Designing a minibinder for a conidiation protein 6 domain

The surface covered by this binder was mostly helical, with exposed arginines, a patch of small side chains beside a tyrosine, and a short polar loop. It belonged to a conidiation protein 6-domain-containing protein from Glomeromycetes.

The target sequence was: MSDNSESQAQRIKADTTEARSERSYKAAAHNPSNTQEGRLHAAEKLAELHEQRTGESLDPKHEATIGEKKRQSEEQEQE

The starting binder, 77 residues in four helices, was: SFELIEKLKAGKISASEYEEYLGRQDELYEKVDNGEITKEEIEEYLLILKIDYENADPEAKKAIASQAQYLRRLLAN

The predicted pose of the binder on its target:
Amino acid sequence: MSDNSESQAQRIKADTTEARSERSYKAAAHNPSNTQEGRLHAAEKLAELHEQRTGESLDPKHEATIGEKKRQSEEQEQE
Amino acid sequence: SFELIEKLKAGKISASEYEEYLGRQDELYEKVDNGEITKEEIEEYLLILKIDYENADPEAKKAIASQAQYLRRLLAN
């Protein structure tokens, strides 16, 4: 009885940690304040978690390019 | 959403409440992206990131810290 309850709670906690990590890596990959190297590293971690969750591959270069486009867009606003 | 943050910190959040918590984080992310986030909402997002940071592995911690740094720059403007 307690083993079932604790096991279910542990599974839920593990799932929420991975879901938060995937969101954090996405945010870092898209973050215009990171270097492109930093964005690419985060995008690689994002792709790893995405593939584990869905079985589908995700292109890290594409995700990191989103952040670079945001950086360029913000730079234009300064003009 | 502060109620959901408190439940998460206490480890007493239900599965449906956690989905609502994640949905709020996604909403705040989109508000940052489209430039519509308020300073109060930035503070809320920073609280969420603080919780994520405490439970994250070292690589995830770096990602969370970088987003928090970006949000603090937005807050200063």
């Amino acid at each position: 009885m307690s083993d079932n309850s604790e096991s279910q709670a542990q599974r839920i906690k593990a799932d929420t940690t991975e879901a938060r990590s995937e969101r954090s890596y996405k945010a870092a990959a898209h973050n215009p304040s990171n270097t492109q190297e930093g964005r690419l590293h985060a995008a690689e971690k994002l792709a790893e978690l995405h593939e584990q969750r869905t079985g589908e591959s995700l292109d890290p270069k594409h995700e990191a390019t989103i952040g670079e486009k945001k950086r360029q867009s913000e730079e234009q606003e300064q003009e | 959403s502060f109620e959901l943050i408190e439940k998460l910190k206490a480890g007493k959040i239900s599965a449906s409440e956690y989905e609502e918590y994640l949905g709020r984080q996604d909403e705040l992310y989109e508000k940052v992206d489209n430039g519509e986030i308020t300073k109060e909402e930035i503070e809320e997002y920073l609280l969420i990131l603080k919780i994520d940071y405490e439970n994250a592995d070292p690589e995830a911690k770096k990602a969370i810290a970088s987003q928090a740094q970006y949000l603090r720059r937005l807050l200063a403007n």

Every structure and binding outcome here came from computation, and none was measured. Each mutant was built on the best design so far, which I'll call the baseline, and compared with it.

1. The first mutant combined Y21Q, Q67F and Y70N. In binder helix 2, Y21 grazed target R20; in helix 4, Q67 rested on target A27, while Y70 lay against target N31 and P32 and hydrogen-bonded to E74. In silico, affinity fell far below the baseline. No reliable pose emerged, so the loss could not be traced to any one replacement.

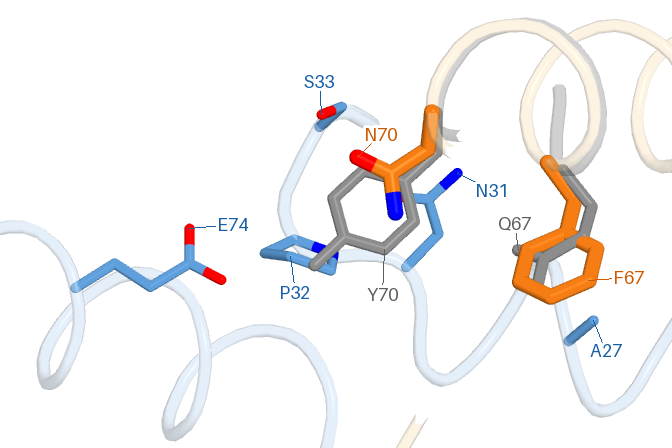
Y70N and Q67F near target A27, N31, P32 and E74, with old side chains gray, new ones orange and target residues blue. Here and below, any dashes link polar atoms that lie close in one sampled model; some don't hold up in repeat predictions, and the text doesn't count them.

2. L8Q replaced a helix 1 leucine that only brushed target R20. The predicted binding was essentially unchanged. Glutamine brushed the same arginine, suggesting that leucine had contributed little there.

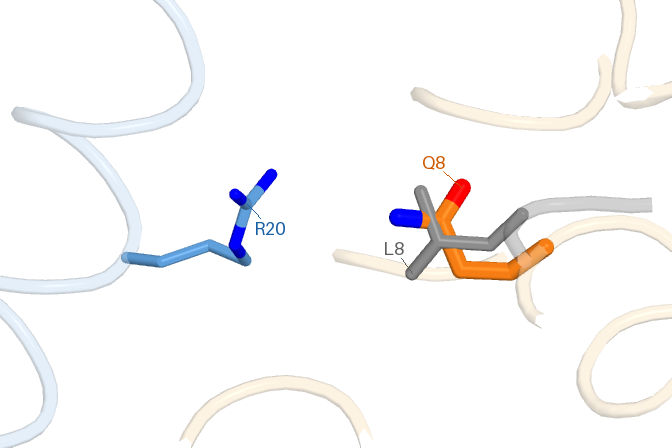
L8Q beside target R20.

3. E20Q removed a charge from helix 2, at a position with no lasting target contact. With this replacement, the complex was expected to form about as readily. Glutamine found no partner either, and the baseline stood.

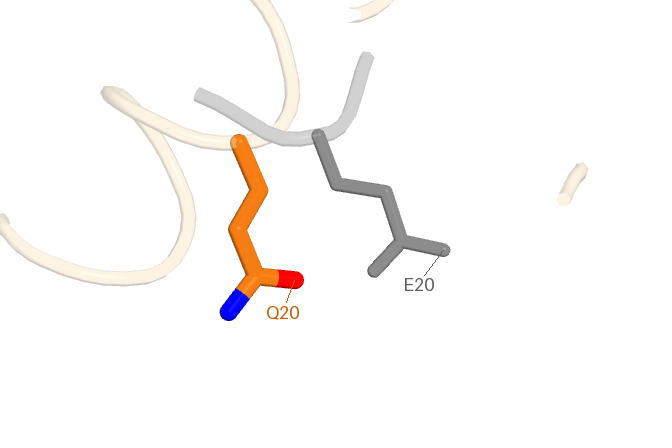
E20Q, with no target residue close enough to draw.

4. S66D, Y70H and R73E all altered helix 4 opposite the target loop. S66 hydrogen-bonded to target N31 and N34, Y70 touched target N31, P32 and E74, and R73 hydrogen-bonded to target S33. For this mutant, modelled binding deteriorated. Disruption of the loop contacts was a plausible cause, but there was no dependable pose to confirm it.

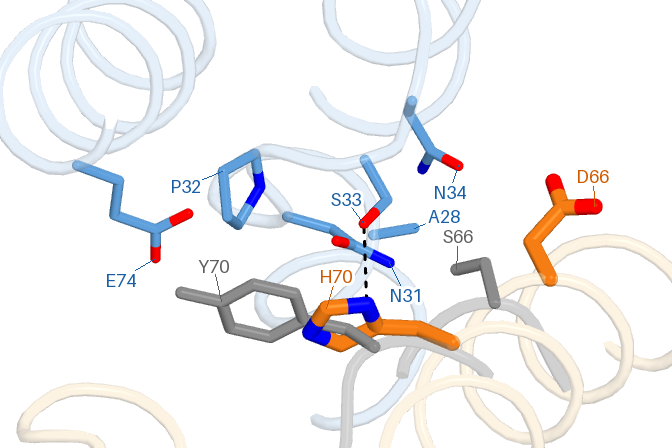
Y70H and S66D near target N31, P32, N34 and E74.

5. A76K put lysine near the end of helix 4, where alanine had no persistent target contact. Computed affinity was similar to the baseline's. Lysine also stayed unengaged, and new contacts elsewhere, with target T16 and A19, brought no evident benefit.

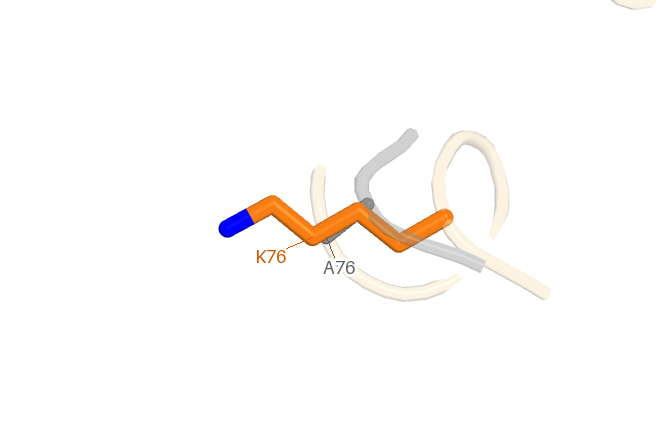
A76K, with no target residue within drawing range.

6. A60V enlarged a helix 4 alanine whose contact was a backbone hydrogen bond with target Y25. Under this replacement, the interaction was predicted to be favoured. Valine nestled against target S21 and Y25, probably filling space that alanine left open, while binder Y18 gained packing with target I12 and a hydrogen bond to T16. A60V entered the baseline.

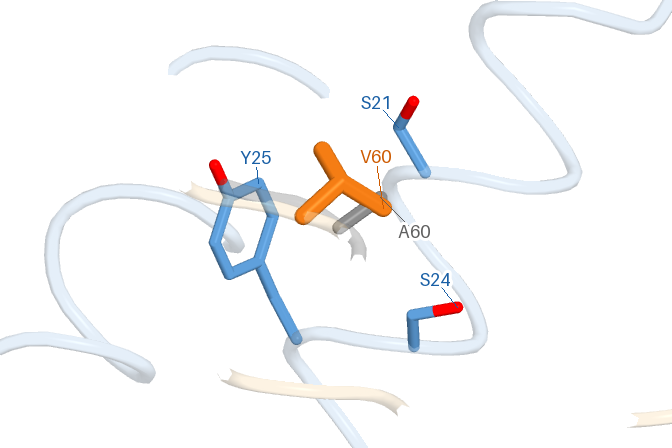
A60V beside target S21, S24 and Y25.

7. Y29Q replaced a helix 2 tyrosine that lay against target K26 and A27 and hydrogen-bonded to H30. In silico, affinity improved greatly, and the replacement was kept. Glutamine touched only target A27, but binder D33 traded its salt bridge to target K70 for packing and hydrogen bonding with H30. Binder V32 also gained a backbone hydrogen bond with target K70. Removing the bulky ring may have let these neighbours settle closer.

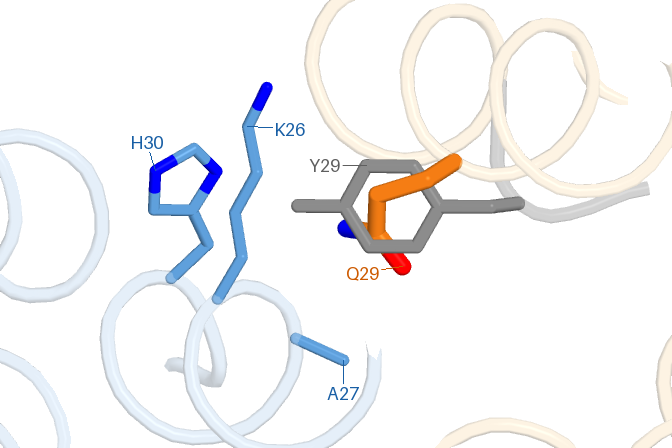
Y29Q beside target K26, A27 and H30.

8. Y18L changed a helix 2 tyrosine that leaned on target T16 and R20, hydrogen-bonding to the latter. The prediction was for roughly unchanged binding. Leucine retained only target T16, while binder L22 and D26 added packing against target A19 and R23, respectively, perhaps compensating. The baseline kept its tyrosine.

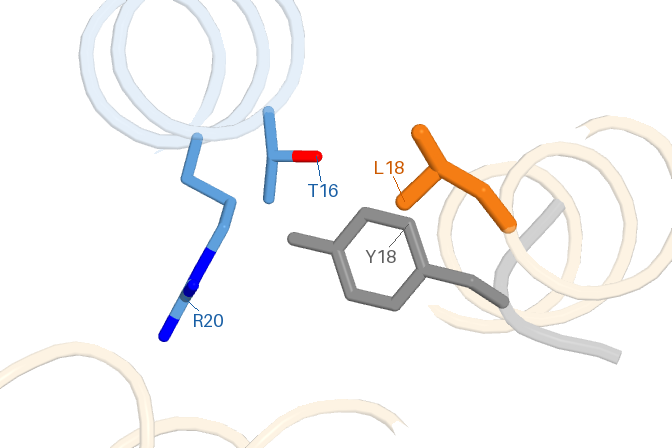
Y18L beside target T16 and R20.

9. L8F, D52L and S66D came together. L8 grazed target R20, D52 in helix 3 packed and formed a salt bridge with that arginine, and S66 bonded to target N31 and N34. With these replacements, the complex was expected to form less readily. Neither F8 nor L52 held a stable contact, and D66 kept only the backbone bond to target N31. The lost salt bridge, the lost loop bonds, or both could have been responsible.

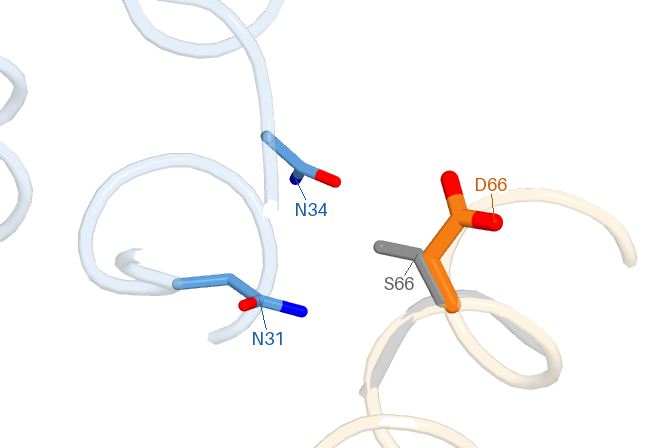
S66D beside target N31 and N34.

10. E3I exchanged a helix 1 glutamate, which had no regular target partner, for a hydrophobic residue. Modelled binding persisted about unchanged. Isoleucine likewise stayed out of the interface, which probably explained the indifference.

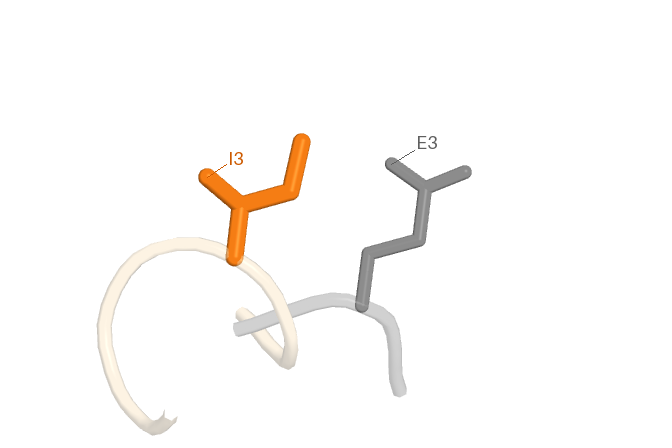
E3I, with no target residue near enough to show.

11. E30D shortened a helix 2 acid that lacked a stable target contact. Predicted affinity was similar to the baseline's. Aspartate just reached target K26, apparently too lightly to matter.

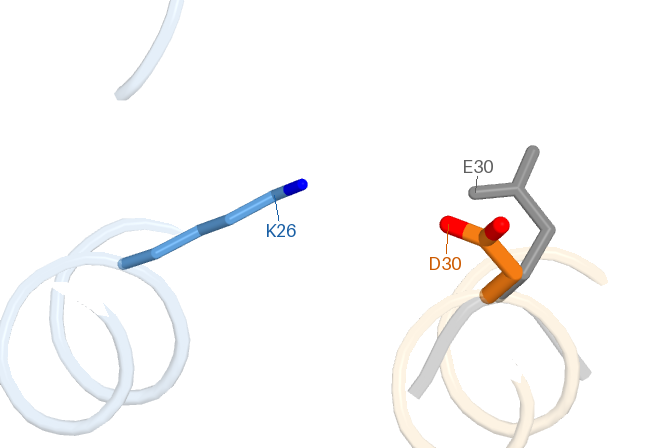
E30D near target K26.

12. S66D, Y70V and R73E returned to helix 4. S66 bonded to target N31 and N34, Y70 covered target N31, P32 and E74, and R73 bonded to target S33 and now formed a salt bridge with E74. In this mutant, the computed interaction was strongly disfavoured, and no trustworthy pose emerged. Losing the ring and placing an acid near target E74 might both have hurt, but neither effect was isolated.

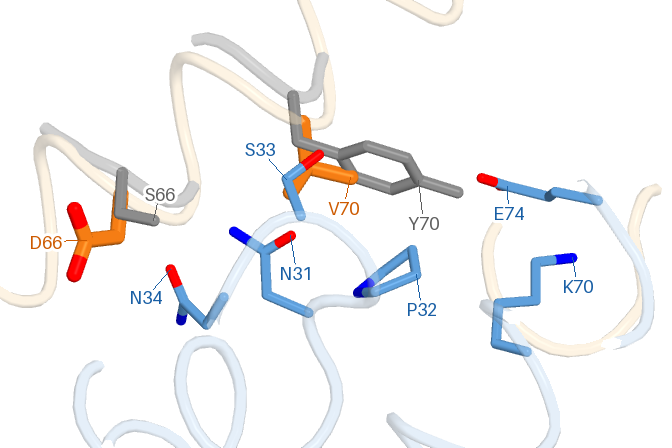
Y70V and S66D near target N31, P32, N34 and E74, with the mutant laid onto the earlier design's pose.

13. L8F, Y18L and E20Q spanned helices 1 and 2. L8 skimmed target R20, Y18 contacted target T16 and R20, and binder E20 had no lasting partner. In silico, affinity improved, and all three were carried forward. F8 now packed against target I12, K13 and R20, L18 touched target T16, and Q20 remained free; binder N55 also met target K13. Phenylalanine had made no such contacts in mutant 9, so the smaller L18 may have given it room, although L8F was never tested alone.

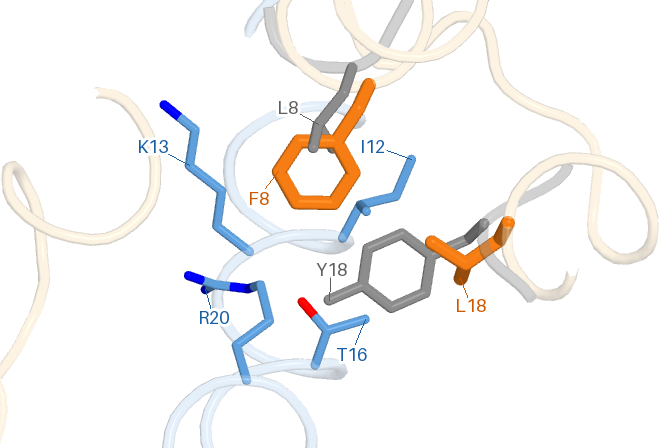
Y18L and L8F near target I12, K13, T16 and R20, with the old binder laid onto the new pose.

14. S66E replaced the serine that hydrogen-bonded to target N31 and N34. The computed verdict was little change in binding, and serine stayed. Glutamate kept the backbone bond to target N31 and both bonded to and packed against N34, suggesting that negative charge was itself tolerable here.

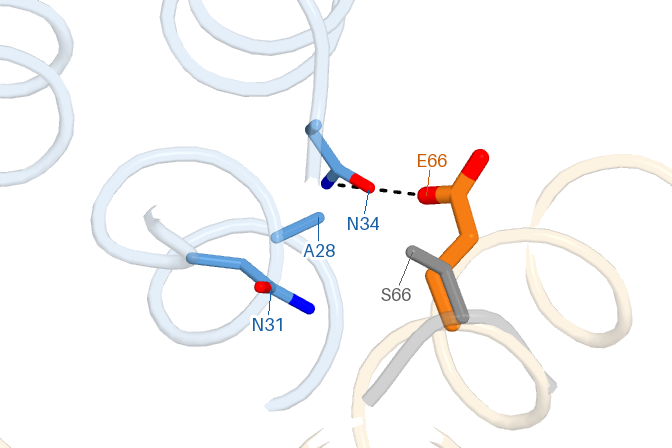
S66E beside target A28, N31 and N34.

15. F8L, L22A and R72I came next. F8 sat against target I12, K13 and R20, L22 in helix 2 packed and made a backbone bond with target R23, and R72 in helix 4 had no stable contact. With these replacements, the complex was predicted to form less readily. L8 disengaged, A22 scarcely reached target R23, and I72 stayed free, while binder D26 lost its salt bridge to target R23. Trimming the hydrophobic side chains probably loosened the interface, though their shares could not be separated.

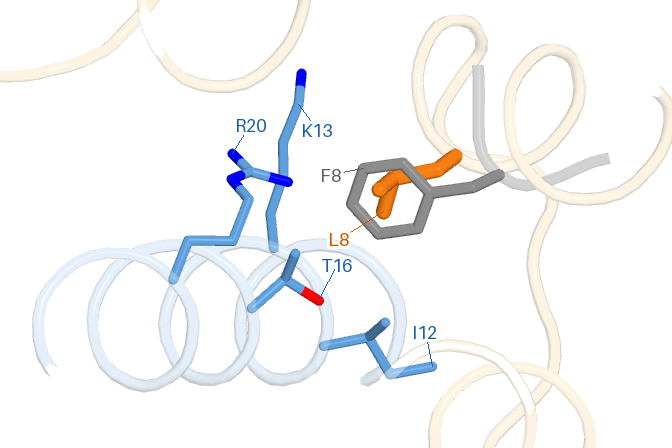
F8L near target I12, K13, T16 and R20.

16. S66Y put an aromatic ring in place of the serine bonded to target N31 and N34. Relative to the baseline, modelled binding deteriorated. Only the backbone bond to target N31 survived. Tyrosine apparently could not position its hydroxyl to reproduce the bond to target N34 that serine and glutamate had both made.

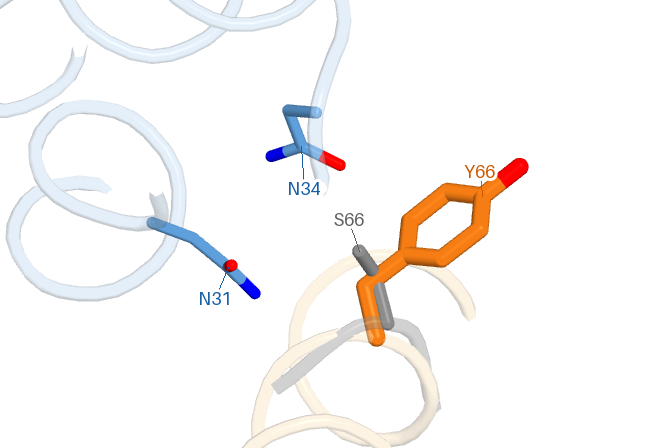
S66Y beside target N31 and N34.

17. D52Y, E59Y and R73Y turned charged residues into tyrosines. D52 paired with target R20; E59, in helix 4, touched target Y25, hydrogen-bonded to H41 and paired with K45; and R73 bonded to target S33. Predicted affinity was far lower. Y52 still lay against target R20, but Y59 merely grazed target Y25, Y73 lost contact, and binder F8 left target I12 and K13. The missing salt bridges probably contributed, as neutral rings could not replace them.

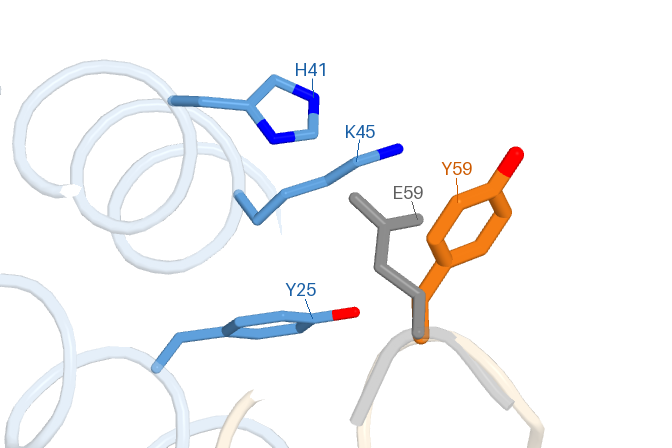
E59Y near target Y25, H41 and K45.

18. D33P replaced the helix 2 aspartate that packed against and hydrogen-bonded to target H30. Under this replacement, the interaction was predicted to be disfavoured. Only a backbone hydrogen bond with target K70 appeared in place of those contacts. Losing the histidine probably mattered, and proline may also have strained the helix.

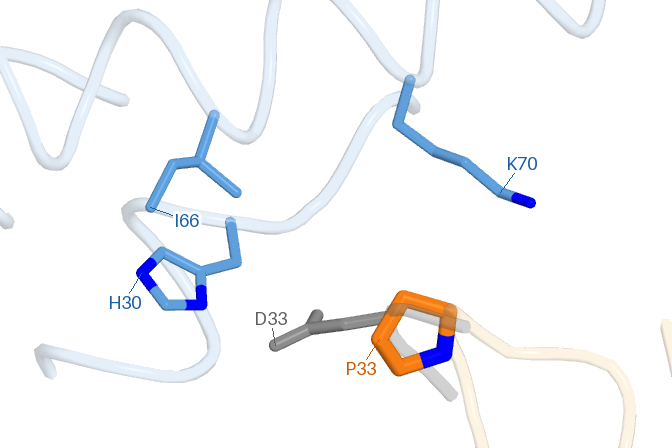
D33P near target H30, I66 and K70.

The best design overall was mutant 13, carrying L8F, Y18L, E20Q, Y29Q and A60V. It had a confidently modelled interface and was predicted to bind far better than the start.

Its sequence was: SFELIEKFKAGKISASELEQYLGRQDELQEKVDNGEITKEEIEEYLLILKIDYENADPEVKKAIASQAQYLRRLLAN

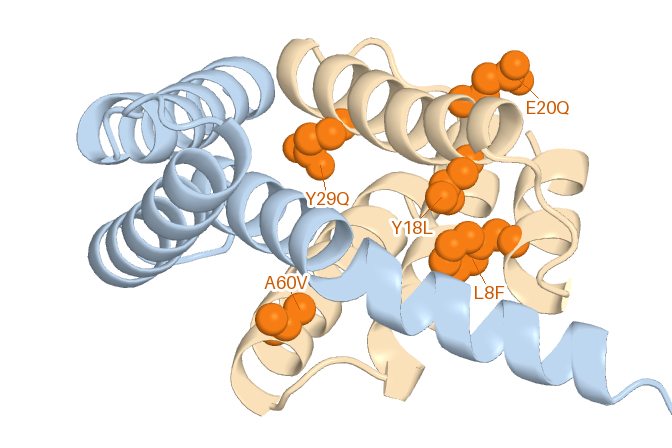
The final complex, with the target pale blue, the binder pale orange and side chains that differ from the start as orange spheres.

So what did this target want? The predictions favoured valine at binder position 60, against target S21 and Y25, and phenylalanine at 8, in company with L18 and Q20, against target I12, K13 and R20. They strongly preferred glutamine to tyrosine at 29, with binder D33 engaging target H30. They also favoured keeping L22 against target R23, and acids at 26, 52 and 59 opposite target R23, R20 and K45, although that evidence came from combined replacements.

At the target loop, the predictions favoured serine or glutamate at binder position 66, able to bond to target N34, with Y70 and R73 retained alongside. They argued against tyrosine at 66, proline at 33, and removing several loop contacts or salt bridges at once.